Our target is the copper chaperone PCu(A)C from Uliginosibacterium, or possibly one domain of it. The site in question is a patch of beta strands and their neighbouring loops, and the binder is a nanobody of 113 residues.

The target sequence: MRKLGAALLLGLLANLAQAGEIKVSQPWAKGILESSRTTMAYMELFSEEEAVIVAASSPLANQVEMRDMQITFDGGPMRSVKVDSITLPARKRVQLTPVSEHFVLQGLKQAIKAGDKLPLILSVRMKNGETRELKLEVVTRGM

The starting nanobody: EVQLVESGGGVVQPGGSLRLSCVASRIDFFLDVMAWYRQTPGNQRDWLATISFDGLKLYADSVKGRFTVSRDNAKNTVYLQMNSLRPEDTALYYCRDLFFDYWGQGTLVTVSS

Folding the sequences together gives this model.
């Protein structure tokens, strides 16, 4: 692979990145107040193929939930609800934000502050049925 | 314990304006995704607007153009600016923390001539 030449490897690296690769951009989490052991994590994801995030975990948290902010039309209730998965459509940017799908880290085992990095592990089922782990370092931002 | 506290309600003439504020009772409780609701007697609470820490803003169609949600992160405060008030805006107004599902006790807005 590395011996194919830089120009061809750039094309091949793009293809290798597209052969089941998932790009994660700007993963970040909220800093927490001393009395809180819960934070949220946000990011942008791009998958070349359809994929599904089926679980998340962190060694620094008791649990990581996937949640969605449900908005009903015409001013109905807006609620944060647990979801079992987050779908990544092929070749579409997916924004995980405070008002959409996001991660909730619960039972943090230590205080976090701006600049701290949180390990976050995503279990992703690929279109071909394989499950992969994405190991992320999520940057903590201030209040 | 944490409570959300609304303020700024009162009596105003039609066409008038009010600005509501929402704070947490403890300074160390961070307001992330906050929403405003209102309730008239005998009805469910109606969603009006949502604001996130990043400044994303959403509005119900019924208040677009008249109401503006905003925040001051240095003061950990969320606001609802209500302009061109009408008698049908008379209600008890609540702020809500959408992640923890906390509600305030509400602040009364009365629009009458």
């Amino acid at each position: 692979m590395r011996k194919l030449g830089a120009a061809l490897l750039l094309g091949l690296l793009a293809n290798l990145a597209q052969a089941g690769e998932i790009k994660v951009s700007q993963p970040w989490a909220k800093g927490i107040l001393e009395s809180s052991r819960t934070t949220m994590a946000y990011m942008e994801l791009f998958s070349e193929e359809e994929a599904v995030i089926v679980a998340a975990s962190s060694p620094l948290a008791n649990q990581v939930e996937m949640r969605d902010m449900q908005i009903t039309f015409d001013g109905g209730p807006m609620r944060s609800v647990k979801v079992d998965s987050i779908t990544l459509p092929a070749r579409k940017r997916v924004q995980l934000t405070p008002v959409s799908e996001h991660f909730v880290l619960q039972g943090l085992k230590q205080a976090i502050k701006a600049g701290d990095k949180l390990p976050l592990i995503l279990s992703v089922r690929m279109k071909n049925g394989e499950t992969r782990e994405l190991k992320l370092e999520v940057v903590t931002r201030g209040m | 314990e944490v409570q959300l506290v609304e303020s700024g309600g009162g009596v105003v003439q039609p066409g008038g304006s009010l600005r509501l504020s929402c704070v947490a009772s403890r300074i160390d409780f961070f307001l992330d995704v906050m929403a405003w609701y209102r309730q008239t007697p005998g009805n469910q609470r109606d969603w009006l607007a949502t604001i996130s820490f990043d400044g994303l803003k959403l509005y119900a169609d019924s208040v677009k153009g008249r109401f503006t949600v905003s925040r001051d992160n240095a003061k950990n405060t969320v606001y609802l600016q209500m302009n061109s008030l009408r008698p049908e805006d008379t209600a008890l107004y609540y702020c809500r923390d959408l992640f923890f599902d906390y509600w305030g006790q509400g602040t009364l807005v009365t629009v009458s001539s």

Nothing here was tested at the bench: the structures and all effects on binding came from a model. Residues are numbered sequentially along each chain, with no antibody numbering scheme. A script chose the edits, applying each to the running best.

The first design combined F29E in CDR1 with F99E in CDR3, and its predicted bond with the target was far stronger than that of the start, which the model could not place reliably. The binder's Glu99 lay against the target's Met40 and His102, formed a salt bridge and a backbone hydrogen bond with Arg67, and hydrogen-bonded to Ser80 and His102. The binder's Glu29 found no lasting partner. This design could not separate the two edits, and both were carried forward.

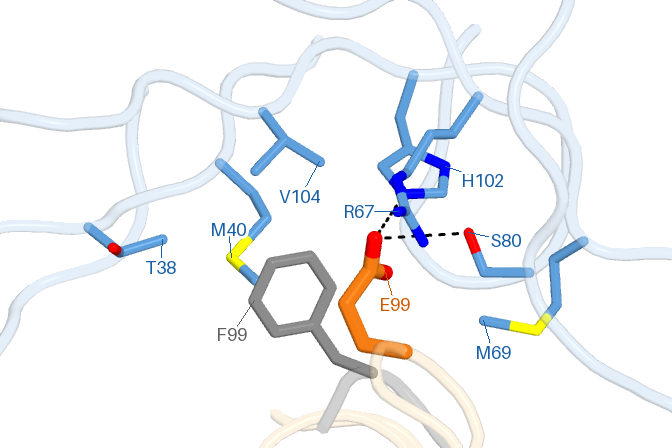
F99E among the target's Met40, Arg67, Ser80 and His102, with the old side chain gray, the new one orange and target residues blue. Only one of the repeated predictions is pictured each time, with dashes for its possible hydrogen bonds; the discussion ignores those that don't recur across predictions.

Introducing T50N into CDR2 lowered the predicted affinity. Threonine and asparagine alike only grazed the target's Met78, so direct contacts explained little. Elsewhere, the binder's Asp54 left the target's Pro98, hinting at a shift in the loop. Thr50 stayed.

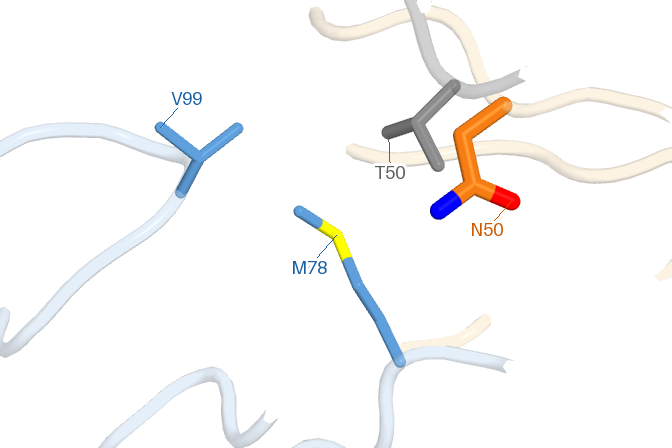
T50N beside the target's Met78 and Val99.

The L56F variant, also in CDR2, was expected to bind more avidly than the running best. Both side chains rested on the target's Val99, but the broader ring probably covered that nonpolar surface better. The binder's Phe30 also gained contact with the target's Lys30. This became the running best.

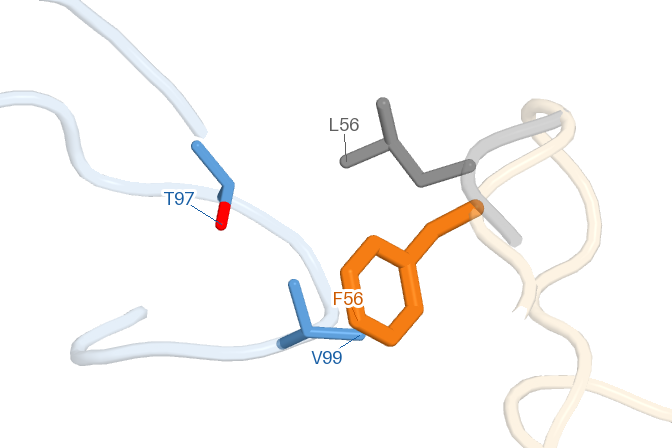
L56F near the target's Thr97 and Val99.

The V33A substitution in CDR1 reduced the computed affinity. Valine had nestled against the target's Met69 and Pro98, which alanine hardly reached, so trimming it probably left a gap. The salt bridge from the binder's Asp32 to the target's Lys30 went too. We kept the valine.

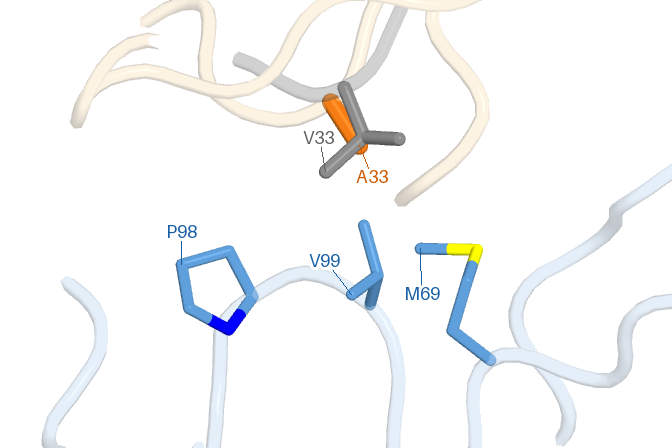
V33A facing the target's Met69 and Pro98.

The E99L variant underperformed the running best by a wide margin in predicted binding, and the model no longer found a reliable pose. Leucine cannot replace the carboxylate that had engaged the target's Arg67, Ser80 and His102, which suggested that these polar bonds anchored the complex. Glu99 remained.

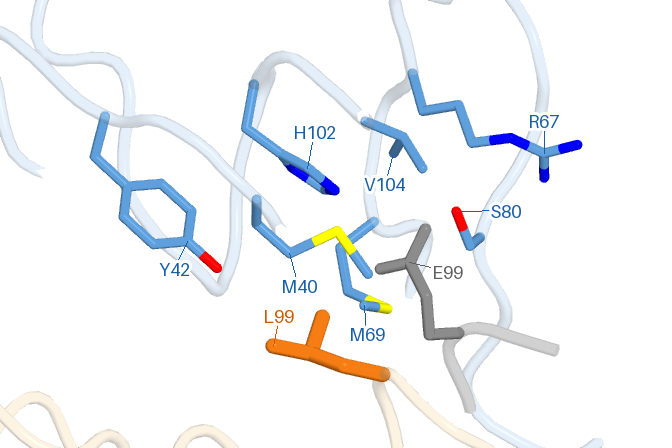
E99L with the target's Met40, Arg67, Ser80 and His102.

Following F30D in CDR1, predicted binding was enhanced. The phenylalanine had leaned on the target's Lys30 and Met143. The aspartate instead sat against Ile32 and Leu33, hydrogen-bonding to the Leu33 backbone and to Ser36, while the binder's Leu31 gained a backbone hydrogen bond with the target's Lys30. A small hydrogen-bond acceptor seemed to suit this loop, and the design became the running best.

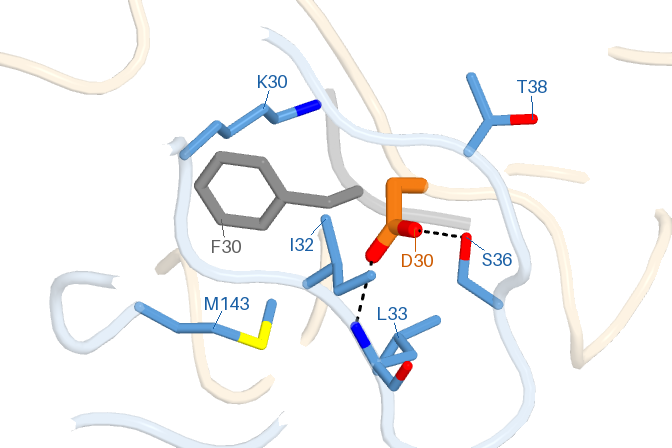
F30D by the target's Lys30, Ile32, Leu33, Ser36 and Met143.

In the D54L variant, the modelled bond with the target was weaker than in the running best. This CDR2 residue still touched the target's Pro98, and leucine even reached Trp28, so the contacts did not explain the decline. Perhaps aspartate better supported the shape of the loop. It was retained.

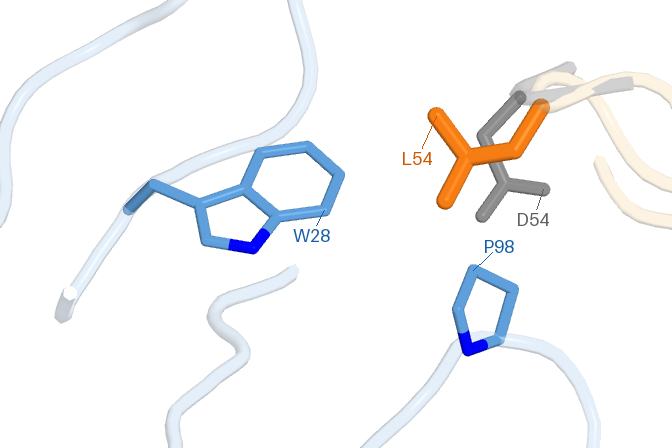
D54L next to the target's Trp28 and Pro98.

Introducing R96S at the base of CDR3 sharply lowered the predicted affinity. The arginine had only brushed the target's Arg79, and serine had no consistent contact. However, the binder's Asp54 lost the target's Pro98, and its Phe100 lost Val104. We might infer that Arg96 helped hold the binding loops in position, and it stayed.

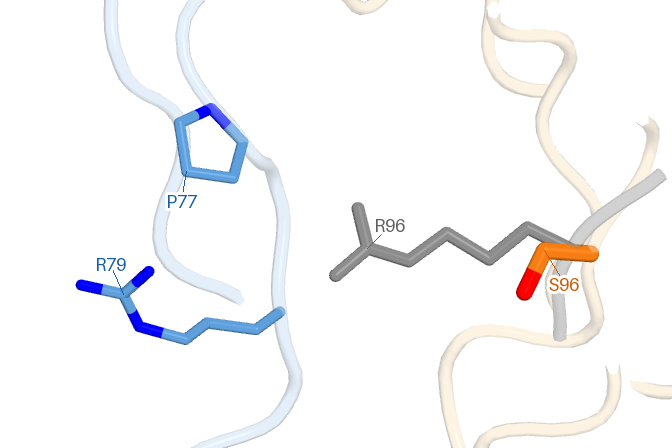
R96S near the target's Pro77 and Arg79.

The E29F variant, restoring the original residue, was expected to bind less avidly than the running best. Glutamate had scarcely touched the target's Leu33, whereas phenylalanine settled on Thr38. Meanwhile, the binder's Phe53 came away from the target's Tyr42 and Pro98, so the new contact may have cost a better fit elsewhere. Glu29 was kept, and apparently had value of its own.

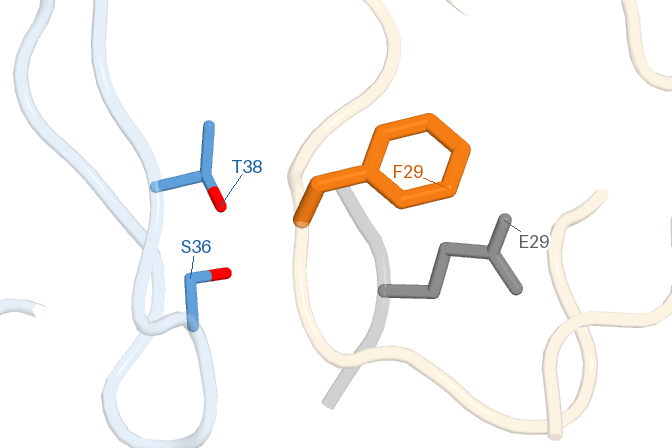
E29F alongside the target's Ser36 and Thr38.

The F56H substitution reduced the modelled affinity. In the running best, the phenylalanine lay across the target's Ile71 and Val99. Histidine held neither, and the binder's Asp54 again slipped off the target's Pro98. Together with the earlier leucine, this suggested a preference for a large nonpolar ring, so Phe56 stayed.

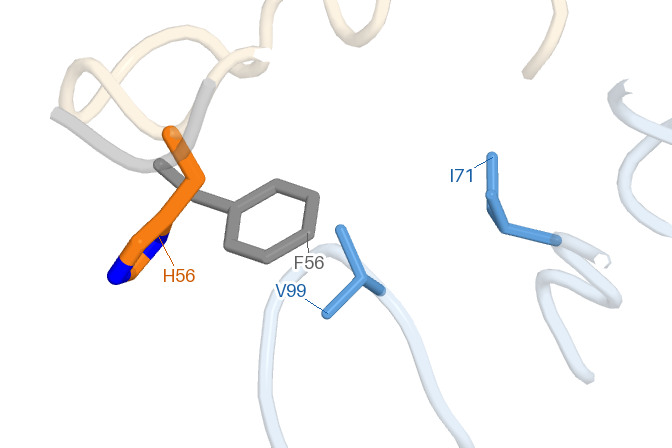
F56H opposite the target's Ile71 and Val99.

The T50E variant's predicted binding fell far short of the running best, with no dependable pose. Threonine had made only glancing contact with the target's Ile71 and Pro77. Since asparagine had also fared worse, this position may have had little room for a longer polar side chain, particularly a charged one. Thr50 was again retained.

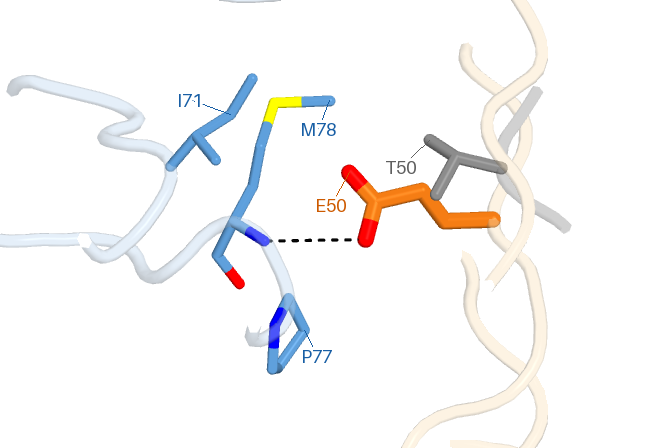
T50E near the target's Ile71, Pro77 and Met78.

Following D101Y in CDR3, computed binding was reduced. The aspartate had lain against the target's Arg79 and formed a salt bridge with it. Tyrosine instead touched the target's Ser80 and hydrogen-bonded to its backbone, which apparently did not make up for the lost charge pair. We kept Asp101.

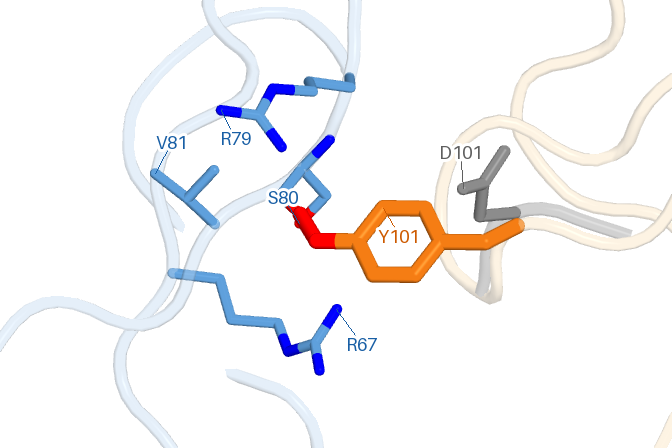
D101Y with the target's Arg79 and Ser80.

In the variant carrying D30W and F53E, the predicted bond with the target was far weaker than in the running best. Tryptophan gave up the aspartate's hydrogen bonds to the target's Leu33 and Ser36, lying instead on Lys30 and Arg141 through Met143 and bonding to the Gly31 backbone. In CDR2, Phe53 had fitted among the target's Trp28, Lys30, Tyr42 and Pro98, while glutamate offered only a salt bridge to Lys30. Either loss could have mattered, and neither edit was kept.

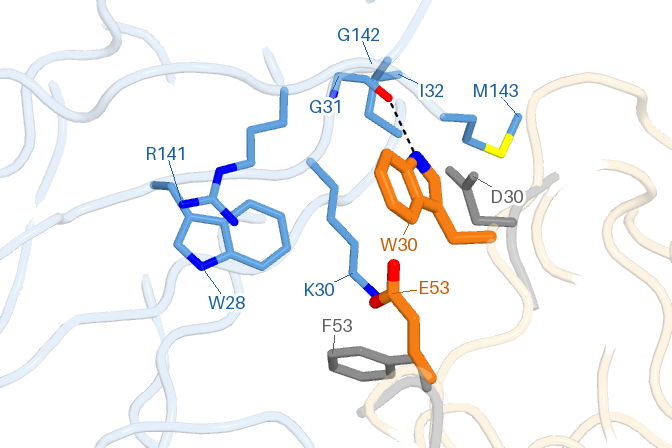
D30W and F53E near the target's Trp28, Lys30, Gly31 and Met143, with the old binder laid onto the new pose.

Introducing D54V and E99R together greatly lowered the predicted affinity. Valine touched the target's Pro98, as aspartate had. Arginine preserved hydrogen bonds to the target's Ser80 and His102, but replaced the salt bridge with a positive charge close to Arg67. Repulsion was a plausible cause, although the valine's share could not be separated out. Both edits were dropped.

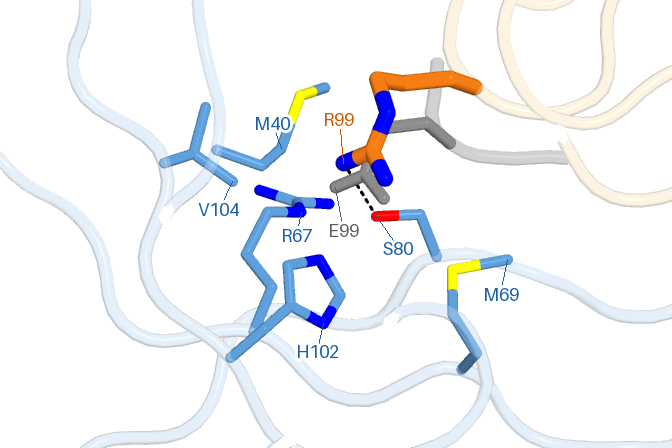
E99R among the target's Met40, Arg67, Ser80 and His102.

The E99L variant, now on the background containing Asp30, was expected to bind far less avidly than the running best. This time there was a pose to inspect. Leucine kept contact with the target's Met40 and the backbone hydrogen bond to Arg67, but lost the salt bridge, the bonds to Ser80 and His102, and the contact with Met69. That again pointed to the carboxylate, and Glu99 stayed.

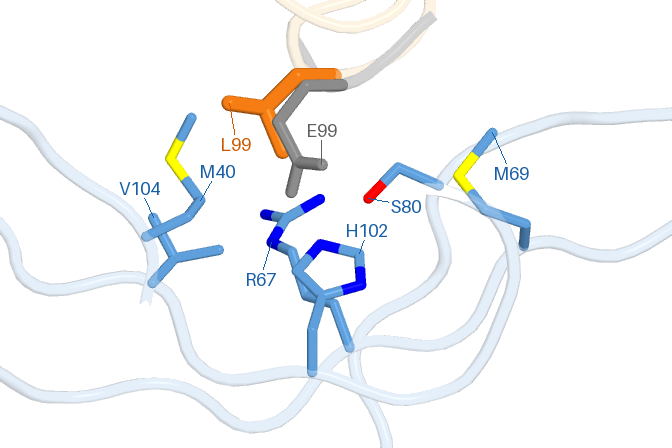
E99L surrounded by the target's Met40, Arg67, Met69, Ser80 and His102.

The best design overall was therefore the sixth, carrying F29E, F30D, L56F and F99E. Its predicted binding was far better than that of the start, and its interface was modelled with confidence.

The final nanobody: EVQLVESGGGVVQPGGSLRLSCVASRIDEDLDVMAWYRQTPGNQRDWLATISFDGFKLYADSVKGRFTVSRDNAKNTVYLQMNSLRPEDTALYYCRDLEFDYWGQGTLVTVSS

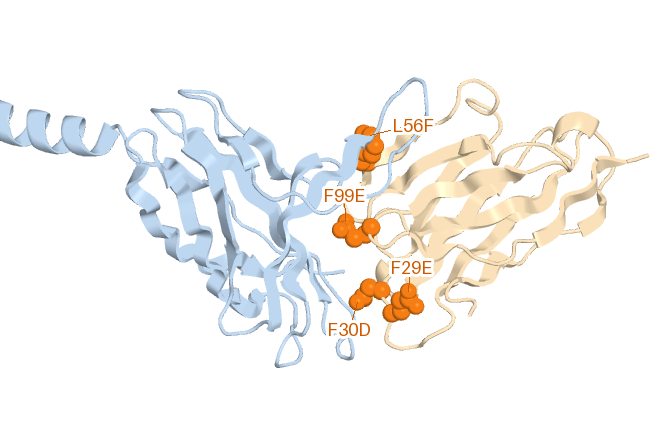
The final complex, with the target pale blue, the binder pale orange and side chains that differ from the start as orange spheres.

So what does this target want from a binder? Above all, the predictions favor glutamate at binder position 99, facing the target's Arg67, Ser80 and His102. They also favor aspartate at 101 to pair with the target's Arg79, and aspartate at 30 to hydrogen-bond with its Leu33 backbone and Ser36.

Around those polar anchors, they favor nonpolar cover: the binder's Val33 on the target's Met69 and Pro98, and its Phe56 on Ile71 and Val99. The binder's Phe53, by the target's Trp28 and Tyr42, and its Phe100, by Met40 and Val104, also carried the modelled interface, though neither was edited alone.

Finally, the predictions favor keeping the binder's Glu29, Thr50, Asp54 and Arg96, despite their modest direct contacts. They argue against removing the acid at 99 or 101, shrinking 33 or 96, putting histidine at 56, or placing a longer polar residue at 50. Extra hydrophobic contact was no guarantee either: at 29 and 54, it came with weaker predicted binding.